The target is DNA-directed RNA polymerases I, II, and III subunit RPABC3, from Nosematidae.

Target sequence: MILLNKKMVVSDIDKEGKLYSNVSRAYLKADDSTEIVLDYHSILLRISKDDVLYLQLFEGEEKVECEYQMNGMVYKIEDLDGRVEVWISFGGLLMIQKIAKDQIVGLNDRSRVSLAISKV

Starting minibinder sequence: DEEIERALARFPPDVQAAAREFIARPSDRPRIQAFPFEDDDGNAANLFVRVAGGEAILDGVVLRREEQ

Folding the sequences together gives this model.
Amino acid sequence: MILLNKKMVVSDIDKEGKLYSNVSRAYLKADDSTEIVLDYHSILLRISKDDVLYLQLFEGEEKVECEYQMNGMVYKIEDLDGRVEVWISFGGLLMIQKIAKDQIVGLNDRSRVSLAISKV
Amino acid sequence: DEEIERALARFPPDVQAAAREFIARPSDRPRIQAFPFEDDDGNAANLFVRVAGGEAILDGVVLRREEQ
Repeated sequence: MILLNKKMVVSDIDKEGKLYSNVSRAYLKADDSTEIVLDYHSILLRISKDDVLYLQLFEGEEKVECEYQMNGMVYKIEDLDGRVEVWISFGGLLMIQKIAKDQIVGLNDRSRVSLAISKV
Repeated sequence: DEEIERALARFPPDVQAAAREFIARPSDRPRIQAFPFEDDDGNAANLFVRVAGGEAILDGVVLRREEQ
């Protein structure tokens, strides 16, 4: 099941510093007010502020055509006054998705998910 | 490839098998896949594999538990 399928713009990278030399934190925005904070392998995937990324988030581990894929699990879902925050761990690498309640689809705690990224 | 097998040997067997299958898949474009696992100390980790032009690059990323 596809859980997210949209273009997002990199608004910032590592604006609060780095903990690891090969991991960066990207801040992503979409035109529908969806926001994502994403840890990723910065040596292997080279992205910069203002890049446009195509993101696919889906249940399971199927192979899709993309530049970069990580497999993980939803470990927390929080309701924040009209918005939902979905917390996902990809082997310890964090993704936080902030999305309007009316755009959330059938996502549960402990769902196994994959994130696929391609540069546009 | 003996160099790839040497690099894979330090990772869990199921991760090694998944990485071999990913490396063997034909592709015209560079591809990167993360394979999550838990290391011997219980830390969350990924093996990252990048394949491009018939070559593979492997890099392990381990995150300490207190930072999760």

All structures and effects described here are model predictions, and none has been checked by experiment.

The first mutant is E3A+A44P. On the binder, E3 lies in the first helix with no lasting target contact, while A44, in the second strand, rests against the target's G91. Predicted affinity increases, and both mutations are carried forward. A3 stays clear of the target, and P44 covers both G91 and G92. Glycines leave their backbone exposed, so a proline ring may fit well there, though its effect is not separated from that of E3A. Elsewhere, a salt bridge forms between binder E21 and target K63, and one between binder R29 and target E65 disappears.

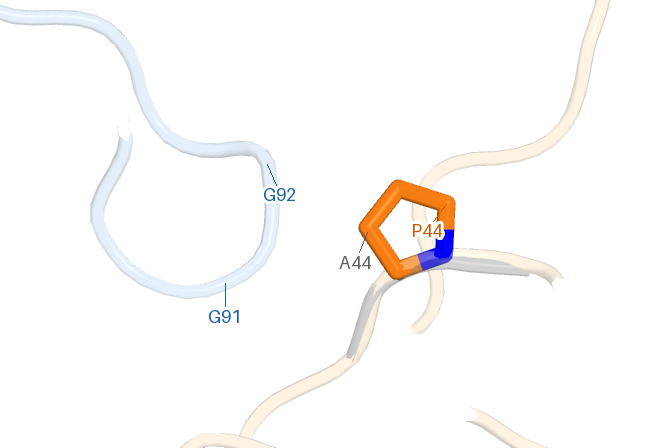
A44P beside target G91 and G92, with the old side chain in gray, the new one in orange and target residues in blue. The close-ups each come from a single predicted structure, whose polar contacts are dashed; the text counts only contacts that most of the models share.

Next comes A34Y+V61T. A34, in the binder's first strand, makes a backbone hydrogen bond with target Q69 and touches M70; V61, in the third strand, only grazes target N22, V23 and H41. The pair is predicted to be strongly deleterious. The model cannot place this binder reliably. A tyrosine may be too large where the two backbones meet, but the polar threonine could also contribute.

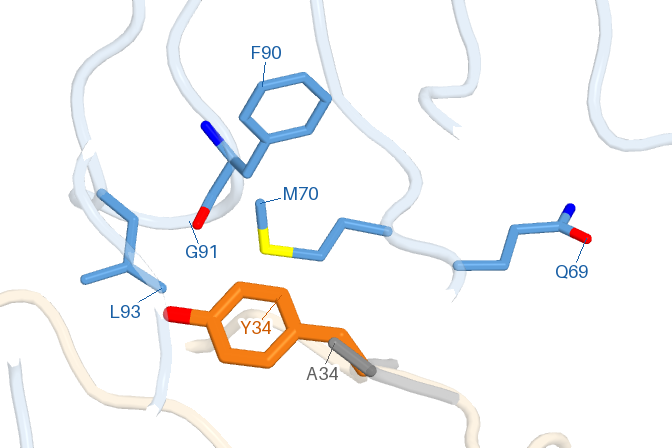
A34Y with target Q69, M70, F90, G91 and L93.

L63V shortens a leucine in the binder's third strand that lies against target Y20, G92 and L93. It comes out ahead in the prediction and joins the best design so far. The valine touches only G92, so extra contacts cannot explain the gain. Its compact, beta-branched side chain suits a strand and may let the binder settle more comfortably against this loop.

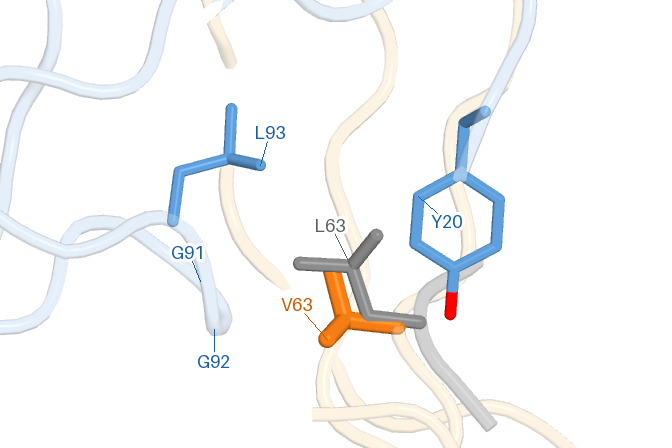
L63V with target Y20, G91, G92 and L93.

In P36I+N46F, the binder gives up a first-strand proline that touches target N71 and a second-strand asparagine that hydrogen bonds to the backbone of target F90 and G91. Predicted affinity decreases sharply. No dependable complex emerges. Phenylalanine cannot replace the amide's hydrogen bonds, and isoleucine removes proline's backbone constraint; either could be responsible.

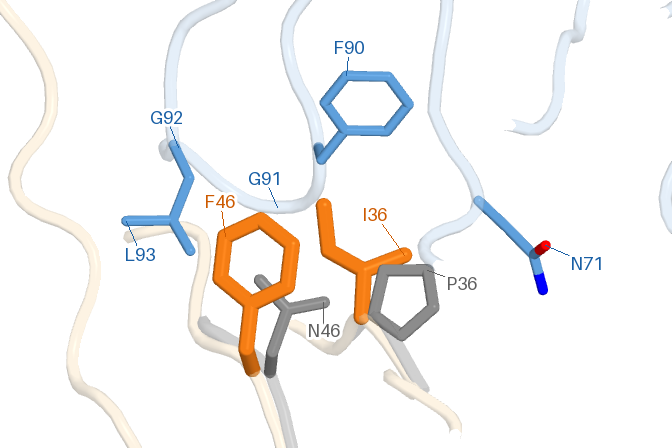
P36I+N46F laid onto the earlier design's pose, with target N71, F90, G91, G92 and L93.

N46K changes that asparagine alone, replacing the amide that holds the target's F90 and G91 backbone. This is predicted to impair binding severely. The binder's placement again becomes uncertain, and here a single mutation accounts for it. Lysine can donate hydrogen bonds, but it is long and charged, which suggests that the site depends on asparagine's particular reach and shape.

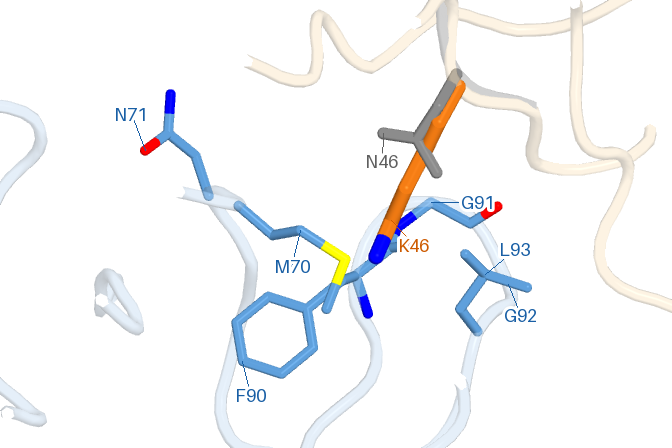
N46K laid onto the earlier design's pose, with target M70, N71, F90, G91, G92 and L93.

V63W puts a large aromatic side chain where the binder's valine meets target G92. The mutant falls far behind in the prediction. Tryptophan still touches G92 and adds a hydrogen bond to its backbone, but binder I32 loses target L45, and hydrogen bonds vanish between binder D59 and target N22 and between binder R64 and target Y20. The bulky ring probably shifts the binder at the expense of these contacts.

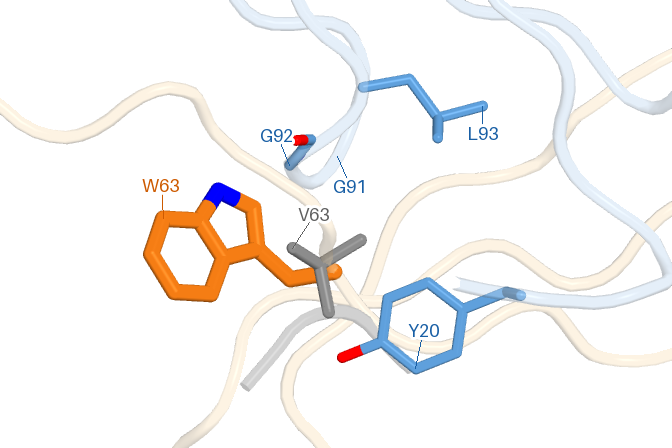
V63W with target Y20, G91, G92 and L93.

R25A+N46I alters a binder loop arginine that brushes target K63, along with the asparagine bonded to the target's F90 and G91 backbone. The combination is predicted to be very harmful. The model finds no convincing arrangement for it. Isoleucine has no polar side-chain group to offer that backbone, so N46I is the likelier cause given the lysine result, although R25A is not tested alone.

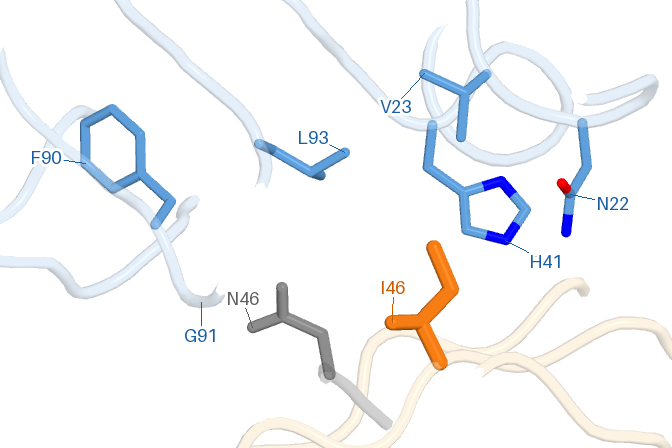
N46I with target N22, V23, H41, F90, G91 and L93.

The next mutant is I32L+I57Q. I32, in the binder's first strand, nestles against target L44, L45 and Y68 while its backbone pairs with target E67 and Q69. I57, in the third strand, just reaches target L44. Predicted affinity drops steeply. L32 keeps the backbone pairing but loses L45, and Q57 leans on L44. Binder Q33 also loses its hydrogen bond to the target's Q69 backbone, and binder R25 approaches the like charge of target K63. New contacts from binder D59 to target H41 and binder V61 to target V23 do not compensate. Isoleucine's branching may fit this hydrophobic patch better, or glutamine may be too polar beside it.

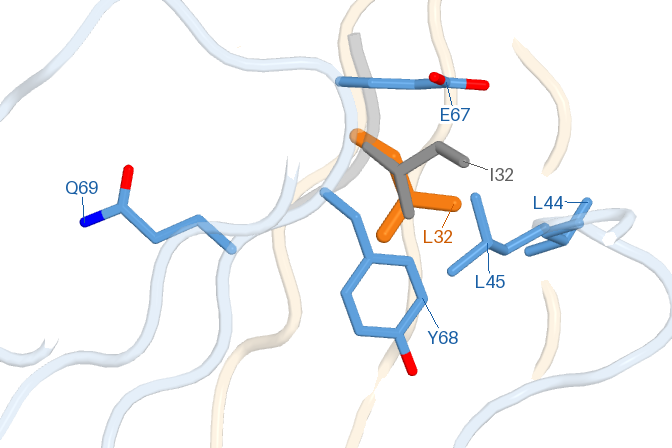
I32L with target L44, L45, E67, Y68 and Q69.

R10E+E67L changes two binder loop residues. R10 has no persistent target contact, whereas E67 touches target L19 and hydrogen bonds to Y20. The pair is predicted to be neutral and is not carried forward. Neither new residue engages the target steadily, which suggests that the glutamate's contacts are dispensable.

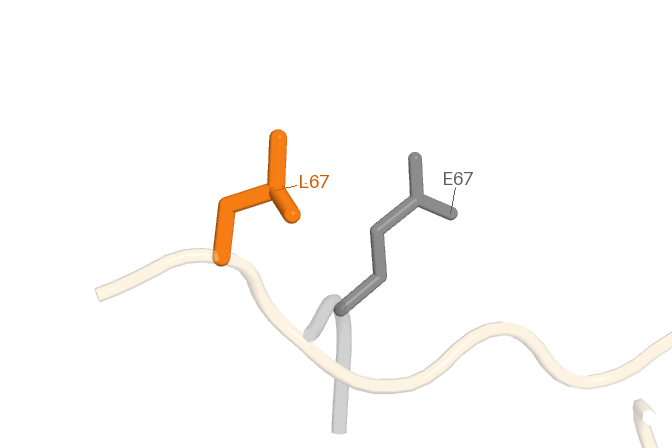
E67L, with the old binder laid onto the new pose and no target residue near enough to be drawn.

E67A trims the same binder glutamate on its own, removing the group that bonds to target Y20 beside L19. This is predicted to be harmless but no help, so the glutamate stays. Alanine merely skims L19 and Y20. A hydrogen bond from a flexible chain end is probably worth little because water can readily replace it.

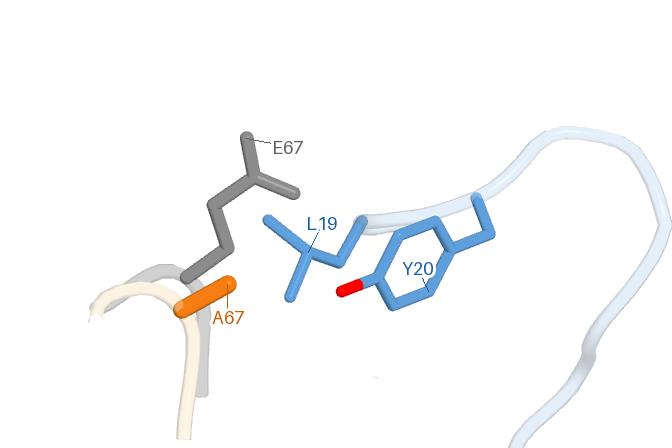
E67A with target L19 and Y20.

N46T+R65E replaces the binder asparagine bonded to the target's F90 and G91 backbone, together with a loop arginine in faint contact with target Y75. The prediction puts this mutant far behind. T46 still hydrogen bonds to both backbone partners, while E65 makes no lasting contact. Binder P44 loses target G91, and binder V61 gains target V23. The shorter, branched threonine may form its bonds only by shifting the strand, but the charge reversal at binder position 65 could matter too.

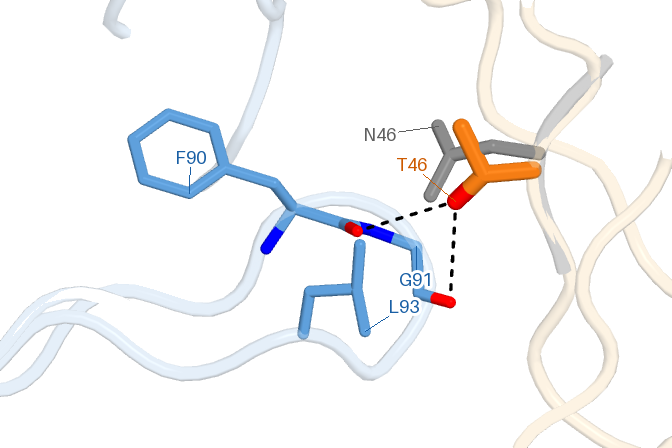
N46T with target F90, G91 and L93.

F48H changes a phenylalanine in the binder's second strand that sits among target H41, L44, Y68, M70 and L93. Predicted affinity decreases. Histidine keeps H41, L44 and Y68 and adds a hydrogen bond to Y68, and binder D59 moves against H41, but the ring no longer reaches M70 or L93. A smaller, polar ring probably fills this largely hydrophobic pocket less well.

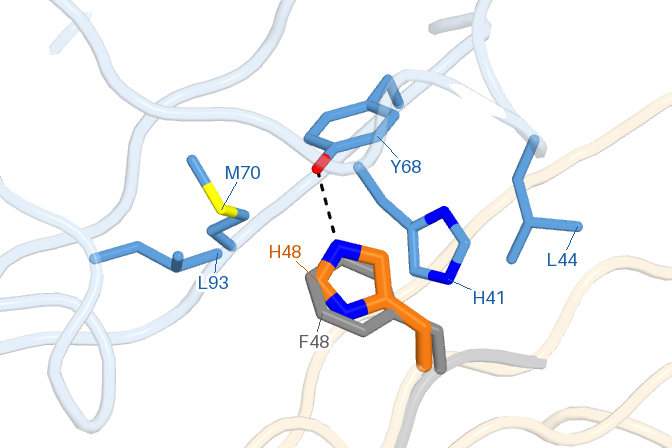
F48H with target H41, L44, Y68, M70 and L93.

F48Y adds a hydroxyl to the same binder ring, in the pocket bounded by target residues including M70 and L93. It is predicted to be highly deleterious. The model no longer settles on a trustworthy complex. The hydroxyl may lack room or a polar partner; taken with histidine, this points to a pocket suited to a nonpolar ring of phenylalanine's size.

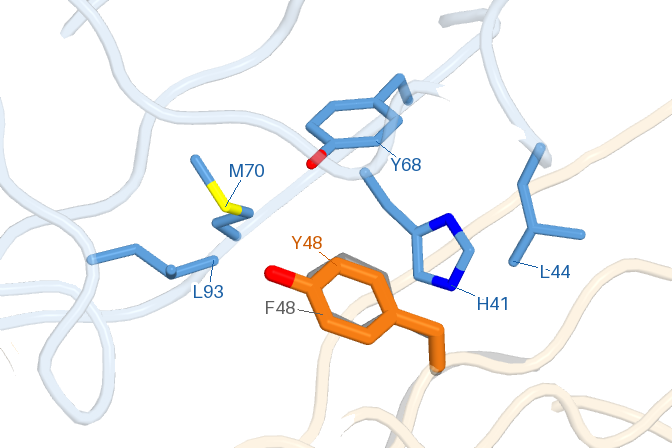
F48Y laid onto the earlier design's pose, with target H41, L44, Y68, M70 and L93.

Q33R+A45T involves both the binder's first and second strands. Q33 lies along target Q69 and hydrogen bonds to its backbone, while A45 makes a backbone hydrogen bond with target G91. A large decrease in affinity is predicted. R33 still touches Q69 but bonds to the backbone of target E61 instead, and T45 retains the G91 bond. Binder D59 and R64 lose their hydrogen bonds to target N22 and Y20, respectively. Either larger side chain might be nudging the binder out of position.

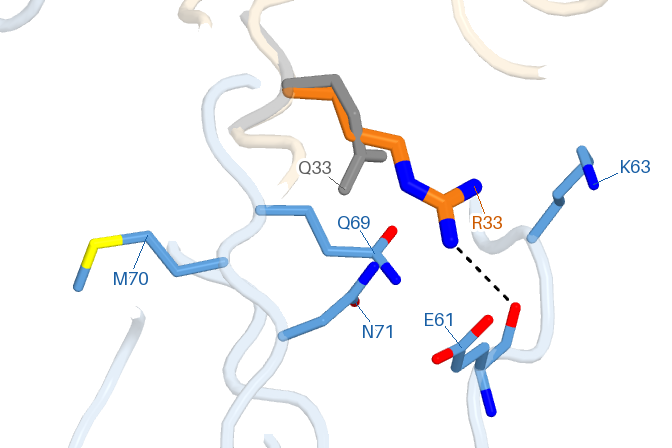
Q33R with target E61, K63, Q69, M70 and N71.

In R50K+R64P, the binder's R50, in the second strand, rests on target L44, and its R64, in a loop, makes a backbone hydrogen bond to target Y20. The pair is predicted to be beneficial, and both mutations enter the best design so far. K50 stays against L44 and adds a hydrogen bond to its backbone, while P64 only brushes Y20. Lysine may place its charged tip better, and proline may stiffen the loop enough to offset the lost bond; their contributions cannot be separated.

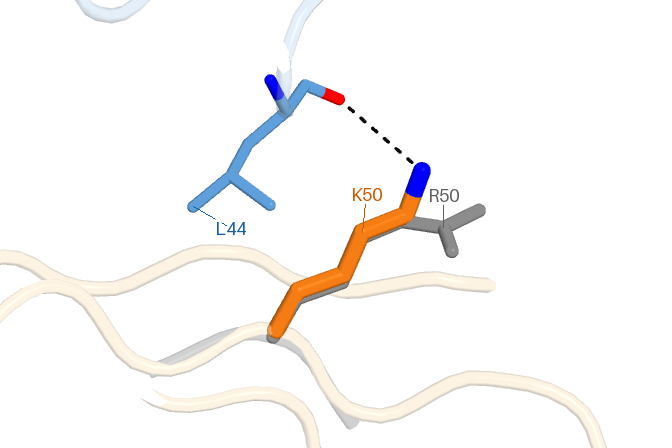
R50K beside target L44.

K50V+V63S replaces the binder lysine that touches and bonds to target L44 and the binder valine next to target G92. Binding is predicted to suffer greatly. No reliable placement is found. Valine cannot make the lysine's hydrogen bond, and serine offers less nonpolar surface and weaker strand preference than the valine it replaces, so both are plausible causes.

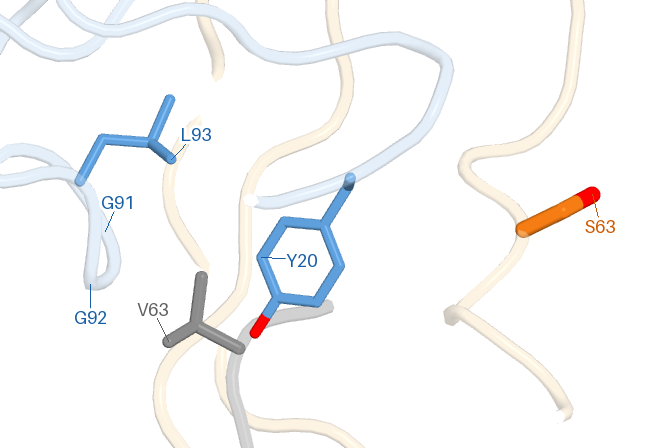
V63S laid onto the earlier design's pose, with target Y20, G91, G92 and L93.

P44E+V63L changes the binder proline covering target G91 and G92 and returns the valine beside G92 to leucine. This mutant comes out behind in the prediction. E44 keeps both glycine contacts and adds hydrogen bonds to target S89 and the G92 backbone, and L63 regains target Y20 and L93. Binder P64 presses closer to Y20, while binder P36 loses target N71. The added contacts do not explain the decline, but leucine has already trailed valine at this position, and losing proline's rigidity may add to the cost.

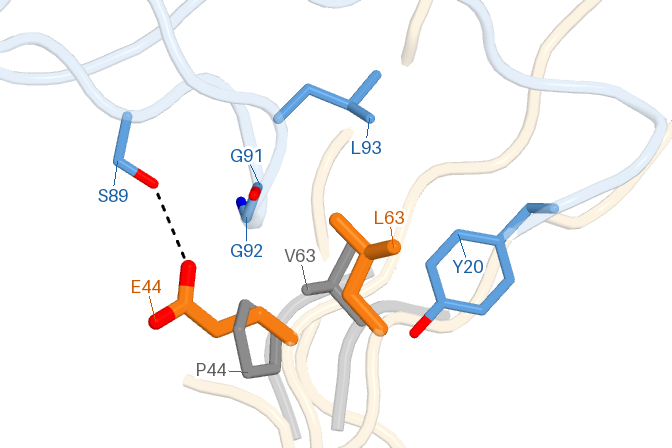
P44E+V63L with target Y20, S89, G91, G92 and L93.

The best design overall is E3A+A44P+L63V+R50K+R64P, which comes out far ahead of the start in the prediction and has a confidently modelled interface.

Final sequence: DEAIERALARFPPDVQAAAREFIARPSDRPRIQAFPFEDDDGNPANLFVKVAGGEAILDGVVVPREEQ

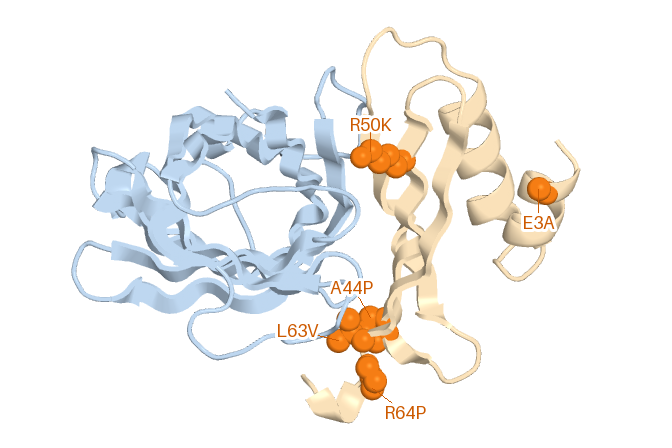
The final complex, with the target in pale blue, the binder in pale orange and side chains that differ from the start as orange spheres.

For this target, the predictions favor a binder whose first strand pairs with the target backbone at E67 and Q69, and whose second strand meets G91 through the backbone of A45. Binder F48 supplies a nonpolar ring for the pocket of target H41, L44, Y68, M70 and L93, and binder N46 supplies a short amide for the target's F90 and G91 backbone. A compact valine is preferred at binder position 63. The binder's I32, Q33, A34, P44 and K50 also belong to the favored arrangement, although the evidence for each comes from paired mutations. Binder E67, in contrast, tolerates replacement.

The predictions argue against a polar ring at binder position 48, against replacing N46, and against bulk beside target G92. They also discourage judging a mutation by its new hydrogen bonds alone, since on this surface a side chain that fits without disturbing its neighbors tends to fare better.